The target was UPF0102 protein AQZ59_00039 from Actinomycetaceae.

Target sequence: MTNNELGAWGENLAATYLTHQGWTILARNWRTRGGEIDIVGFDPQRNAIVAVEVKTRRTHRAGTPAEAVTALKVNRIKGLLLQWLLDHRSFGTQIGVDVVTVDLAGDRHELTHLKGVEL

Starting binder: SAEELLEEALERLEKVARKNKLKRSELRLAKEGVRAYLRQLSSDEEKREFLRKVIDNLSDPKHAVQVFRDLAEFYRSVVR

All structures and binding outcomes described here were predicted by computation, and none was measured in an assay.

## Mutant 1: Asn57Tyr

Asn57Tyr, in binder helix 3, ranked far worse than the starting design. The asparagine had hydrogen-bonded to target Arg89, whereas the tyrosine mutant could not be placed reliably on the target. A bulky ring may have been a poor substitute for that compact amide.

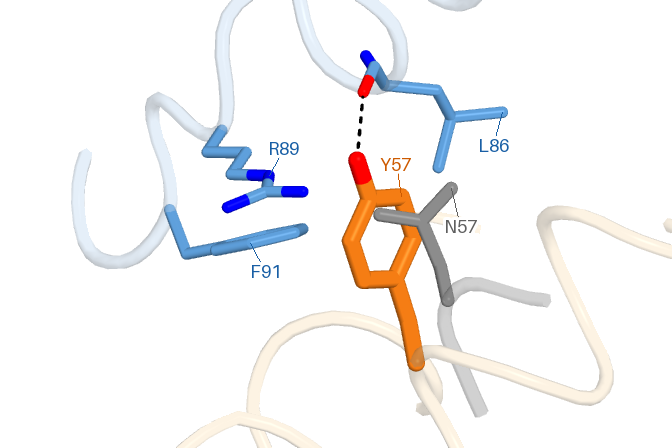
Asn57Tyr near target Leu86, Arg89 and Phe91, with the old side chain gray, the new one orange and target residues blue. Throughout, dashed lines are the polar contacts of just the one model drawn; the text follows the consensus of the predictions, so the two can differ.

## Mutant 2: Ser77Arg

Predicted affinity fell sharply with Ser77Arg in helix 4. The serine had rested against target Lys78 and hydrogen-bonded to it through its backbone. No dependable binding arrangement emerged for the mutant, possibly because it put a long, positive side chain beside a positive lysine.

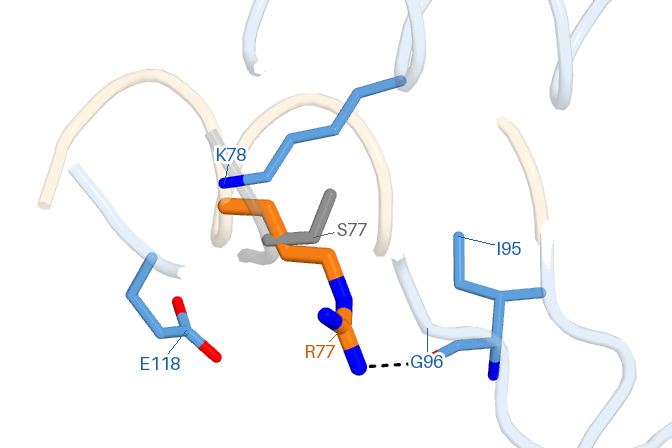
Ser77Arg with target Lys78, Ile95, Gly96 and Glu118.

## Mutant 3: Phe74Glu

Phe74Glu, in helix 4, ranked far below the start. The ring had lain across target Lys78, Gly79 and Leu82, and with glutamate the binder's position became uncertain. Replacing that nonpolar cover with a charge probably cost too much in this version of the binder.

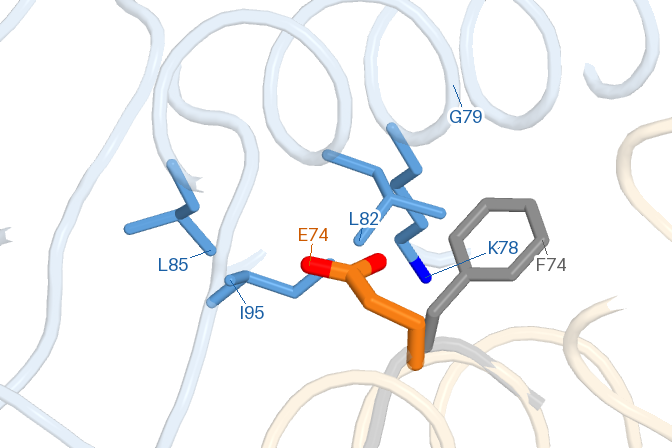
Phe74Glu overlaid on the earlier design's pose, near target Lys78, Gly79 and Leu82.

## Mutant 4: His63Glu

The loop mutation His63Glu ranked worse. Histidine had both leaned on target Arg89 and hydrogen-bonded to it. Glutamate might look like a natural partner for arginine, but the mutant gave no trustworthy complex, suggesting that the ring offered something an opposite charge could not.

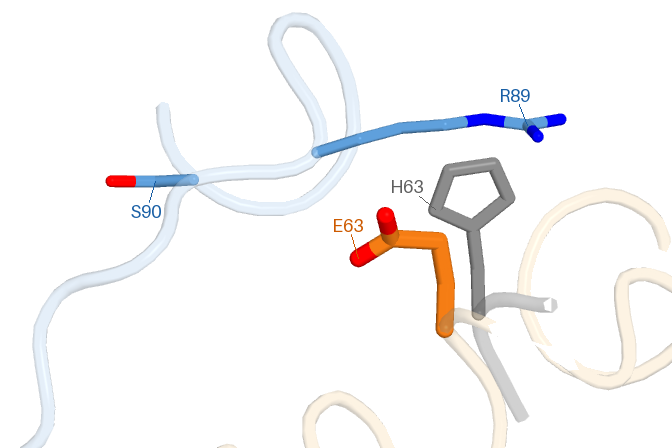
His63Glu beside target Arg89 and Ser90.

## Mutant 5: Tyr37Arg

With Tyr37Arg in helix 2, predicted affinity rose sharply, and this mutant became the running best. Tyrosine had contacted target Gly79 and Leu82 and hydrogen-bonded to Gln83. Arginine kept the first two contacts and dropped the hydrogen bond. Its flexible chain may have followed the target helix more comfortably, but the contacts alone did not explain so large a gain.

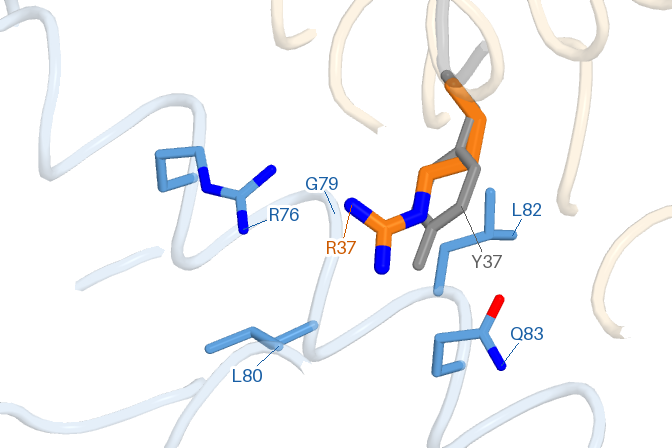
Tyr37Arg with target Gly79, Leu82 and Gln83.

## Mutant 6: Gln40His

Adding Gln40His in helix 2 to the Arg37 design lowered predicted affinity. Glutamine had hydrogen-bonded to the backbone of target Asn75, which histidine only grazed, perhaps because a rigid ring could not adopt the same geometry. Binder Arg37 gained a hydrogen bond to target Gln83, while binder Gln66 lost contact with target Phe91.

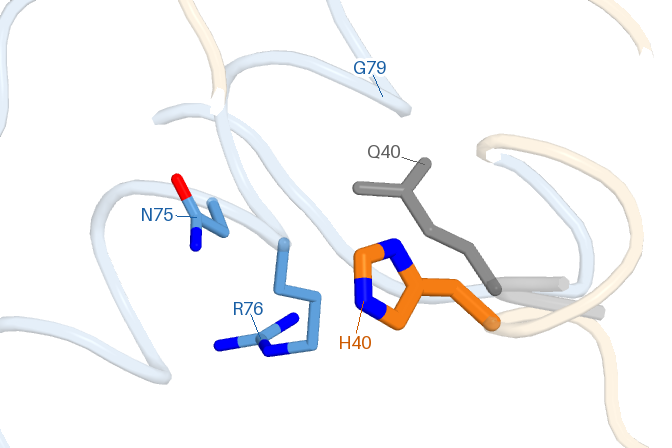
Gln40His near target Asn75, Arg76 and Gly79.

## Mutant 7: Val54Phe

Val54Phe, in helix 3, ranked worse than the running best. Both side chains touched target Leu86, so the larger one found no new partner. Meanwhile binder Phe50, one turn away, came off target Leu82, which suggested that the added ring crowded its neighbor.

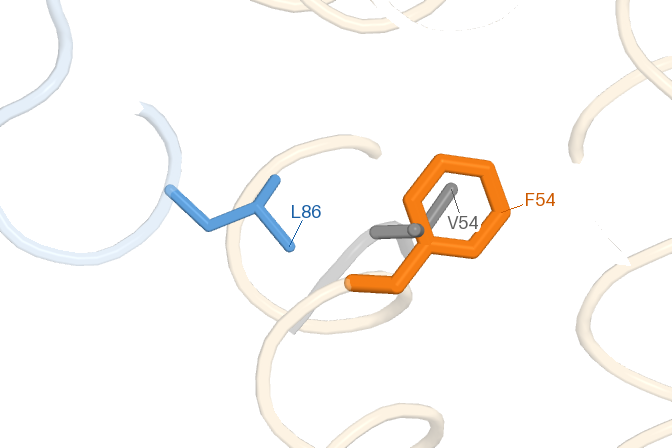
Val54Phe beside target Leu86.

## Mutant 8: Leu71Ala

Leu71Ala in helix 4 brought a large fall in predicted affinity. The leucine had sat against target Leu82, and the alanine mutant had no well-defined placement. A lone methyl group was probably too short to maintain that hydrophobic contact, and may also have weakened the binder's own packing.

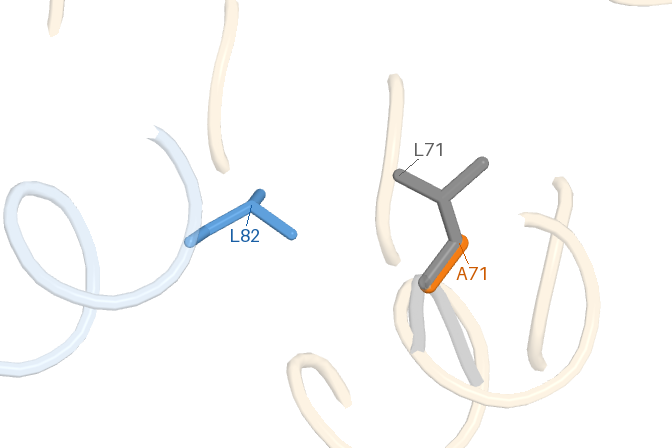
Leu71Ala overlaid on the earlier design's pose, beside target Leu82.

## Mutant 9: Asp70Met

Asp70Met, in helix 4, ranked better and joined Arg37 in the running best. Aspartate had only brushed target Leu82, Leu85, Ser90 and Thr93. Methionine settled against target Leu82, Leu85, Leu86 and Phe91, a hydrophobic patch that likely suited a flexible, nonpolar chain better than a short acid.

Binder Asn57 and Val67 also gained contact with target Phe91, and binder Ser77 added a hydrogen bond to target Lys78. In exchange, binder Val54 left target Leu86, and binder Gln66 lost its hydrogen bond to the backbone of target Gly92.

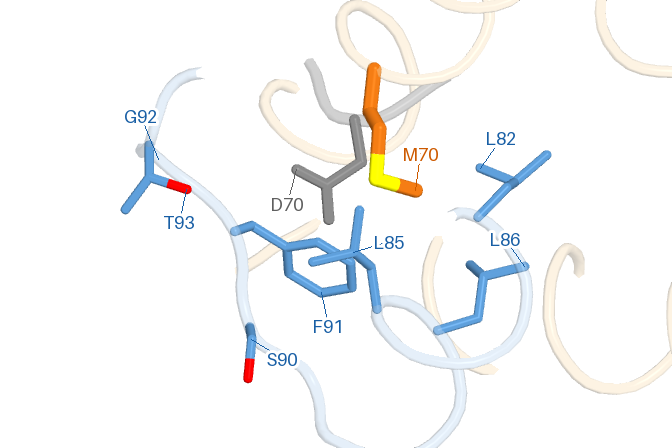
Asp70Met among target Leu82, Leu85, Leu86 and Phe91.

## Mutant 10: Arg37Thr

Predicted affinity fell with Arg37Thr. In the running best, arginine lay against target Gly79 and Leu82 and by now also hydrogen-bonded to the Gly79 backbone. Threonine, apparently too short, scarcely reached Leu82. Binder Lys53 gained packing against target Asp87, but binder Ser77 lost its added hydrogen bond to target Lys78.

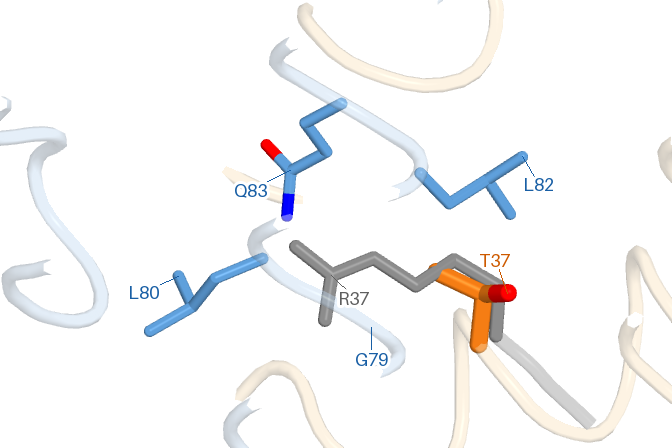
Arg37Thr near target Gly79, Leu80, Leu82 and Gln83.

## Mutant 11: Lys53Tyr

The helix 3 mutation Lys53Tyr ranked worse. Lysine had combined contact with target Leu86 and a salt bridge to target Asp87. Tyrosine touched both and hydrogen-bonded to Asp87, which probably did not make up for the missing charge pair. Elsewhere, binder Phe50 picked up target Gln83, and binder Ser77 gave up a hydrogen bond to target Lys78.

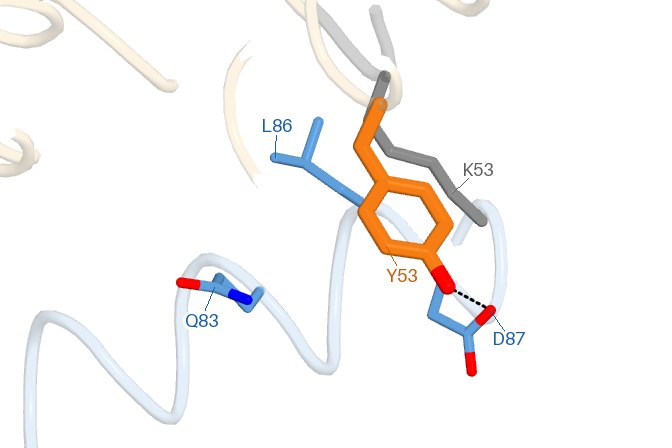
Lys53Tyr with target Gln83, Leu86 and Asp87.

## Mutant 12: Glu46Met

Glu46Met, in helix 3, left predicted affinity about level and was not kept. Methionine preserved the glutamate's contact with target Arg33 but not its hydrogen bond to the backbone of target Gly34. That bond therefore seemed to contribute little on balance.

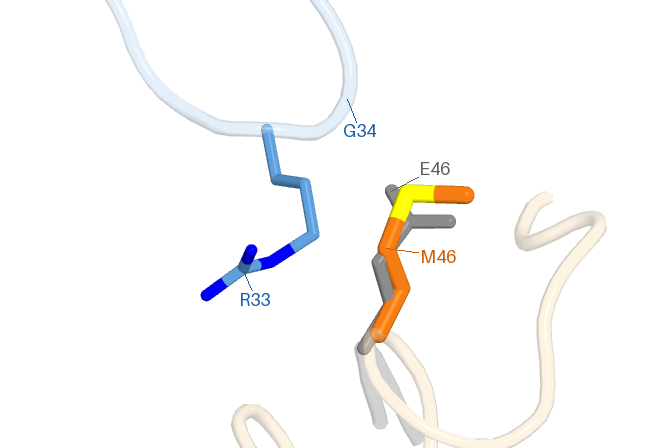
Glu46Met beside target Arg33 and Gly34.

## Mutant 13: Arg37Phe

Arg37Phe ranked far worse than the running best. The ring covered target Gly79, Leu82 and Gln83, but could not replace arginine's hydrogen bond to the Gly79 backbone. Binder Asn57 lost both its packing and its hydrogen bond with target Leu86, and binder Leu71 separated from target Leu82. A rigid aromatic here may have shifted how the binder sat, which would also fit the poorer ranking of the original tyrosine.

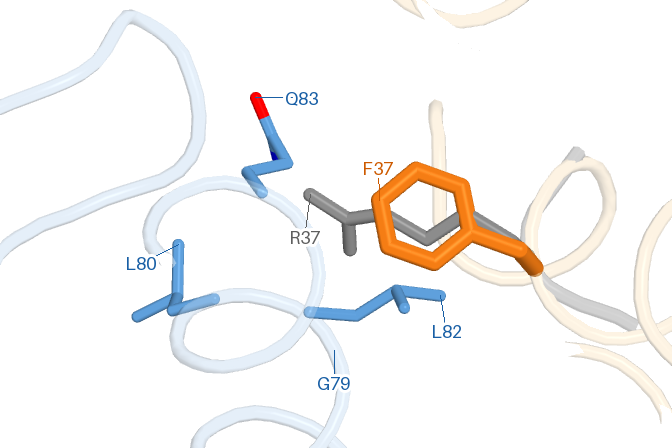
Arg37Phe with target Gly79, Leu82 and Gln83.

## Mutant 14: Met70Tyr

Met70Tyr lowered predicted affinity. Tyrosine kept target Leu85 but left Leu82, Leu86 and Phe91, instead reaching target Ile95 and hydrogen-bonding to the backbones of Ser90 and Gly92. Binder Val67 and Glu73 gained contacts with target Leu86 and Ile95, respectively, while binder Ser77 lost a hydrogen bond to target Lys78. Filling the hydrophobic patch appeared to matter more than adding polar contacts beside it.

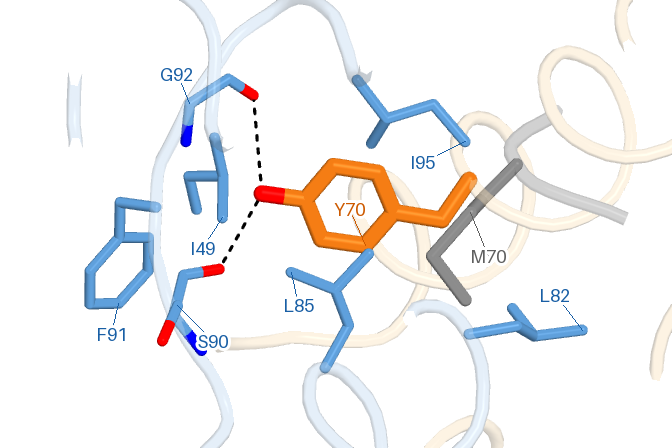
Met70Tyr among target Leu82, Leu85, Ser90, Phe91, Gly92 and Ile95.

## Mutant 15: Val78Ile

The ranking hardly moved with Val78Ile in helix 4, so valine stayed. It had touched target Asn75 and Lys78, whereas isoleucine contacted only Asn75, adding a hydrogen bond through its own backbone. The salt bridge from binder Glu49 to target Arg33 also disappeared. These changes may have been minor or may have offset each other.

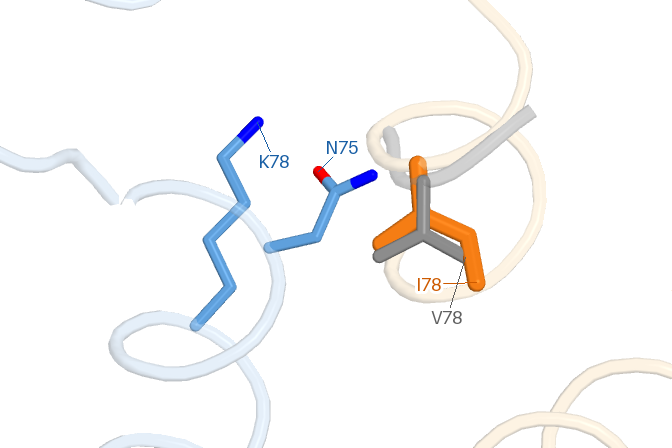
Val78Ile near target Asn75 and Lys78.

## Mutant 16: Gln66Lys

Gln66Lys, in helix 4, ranked about the same and was not carried forward. Either side chain rested on target Phe91, suggesting that the carbon chain mattered more than the group at its tip. Binder His63 gained a hydrogen bond to target Arg89, while binder Asn57 lost its packing against target Leu86.

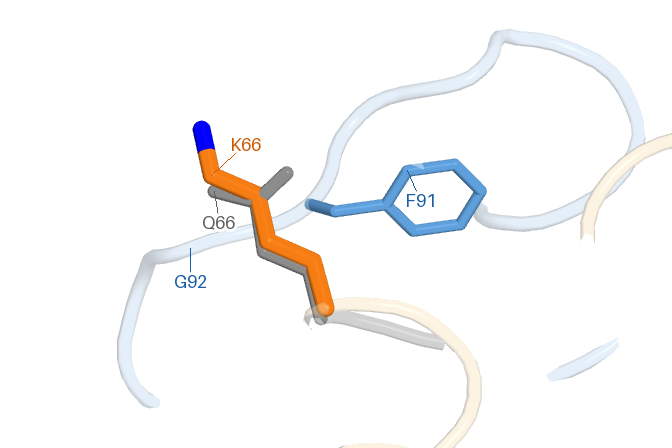
Gln66Lys beside target Phe91 and Gly92.

## Mutant 17: Lys53Trp

Predicted affinity fell steeply with Lys53Trp. The mutation removed the lysine that lay along target Leu86 and paired with target Asp87, and no convincing bound arrangement remained. As with tyrosine, losing the positive charge probably hurt, and the larger indole may have added crowding.

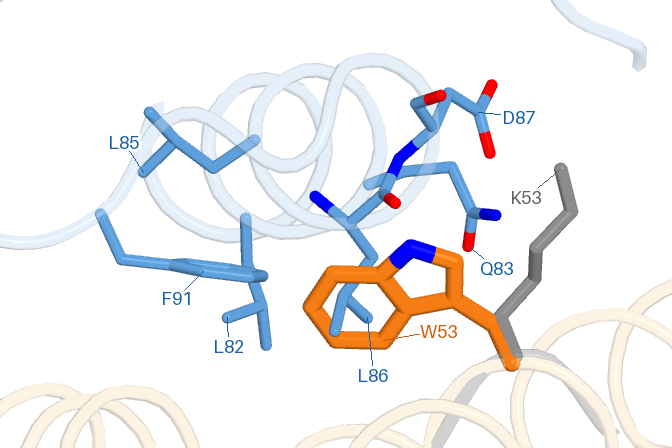
Lys53Trp overlaid on the earlier design's pose, near target Gln83, Leu86 and Asp87.

## Mutant 18: Phe74Asp

Phe74Asp left predicted affinity essentially unchanged, and the running best kept phenylalanine. Of the ring's contacts with target Lys78, Gly79 and Leu82, aspartate retained only Leu82. Binder Arg37 formed hydrogen bonds to the backbone and side chain of target Asn75, as binder Gln40 lost its own bond there. Binder Phe50 moved from target Leu82 to Gln83, and binder Leu71 also left Leu82.

Glutamate at this position had ranked far worse, but in a binder without Arg37 and Met70. Those residues may have made the ring dispensable, although the different acids and backgrounds prevented a clean comparison.

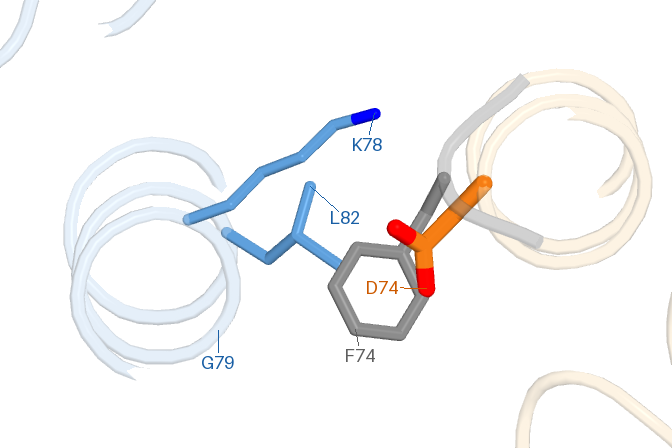
Phe74Asp with target Lys78, Gly79 and Leu82.

## The final design and what the target wants

The overall best carried Tyr37Arg and Asp70Met. It ranked far better than the start, and its interface was predicted with confidence.

Final binder: SAEELLEEALERLEKVARKNKLKRSELRLAKEGVRARLRQLSSDEEKREFLRKVIDNLSDPKHAVQVFRMLAEFYRSVVR

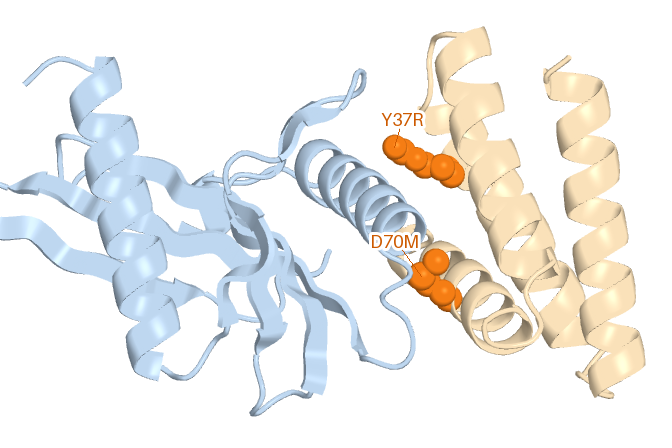
The whole final complex, with the target pale blue, the binder pale orange and the Tyr37Arg and Asp70Met side chains as orange spheres.

The predictions favored a binder that covered target Leu82, Leu85, Leu86 and Phe91 with well-fitting nonpolar side chains. Flexible methionine at binder position 70 did this better than aspartate or tyrosine, alongside Phe50, Val67 and a full-length leucine at 71. At binder position 37, long, flexible arginine against target Gly79 and Leu82 was preferred to threonine or either aromatic tried.

Around that center, the predictions favored keeping binder Lys53 paired with target Asp87, binder Asn57 and His63 against target Arg89, binder Gln40 at the backbone of target Asn75, and small binder Ser77 beside target Lys78. Binder positions 46, 66 and 78 each tolerated the one replacement tried, and an acid at 74 was tolerated only as aspartate in the later design. The changes to avoid, by these predictions, were new aromatic bulk at 37, 53, 54, 57 or 70, histidine at 40, glutamate at 63, alanine at 71 and arginine at 77.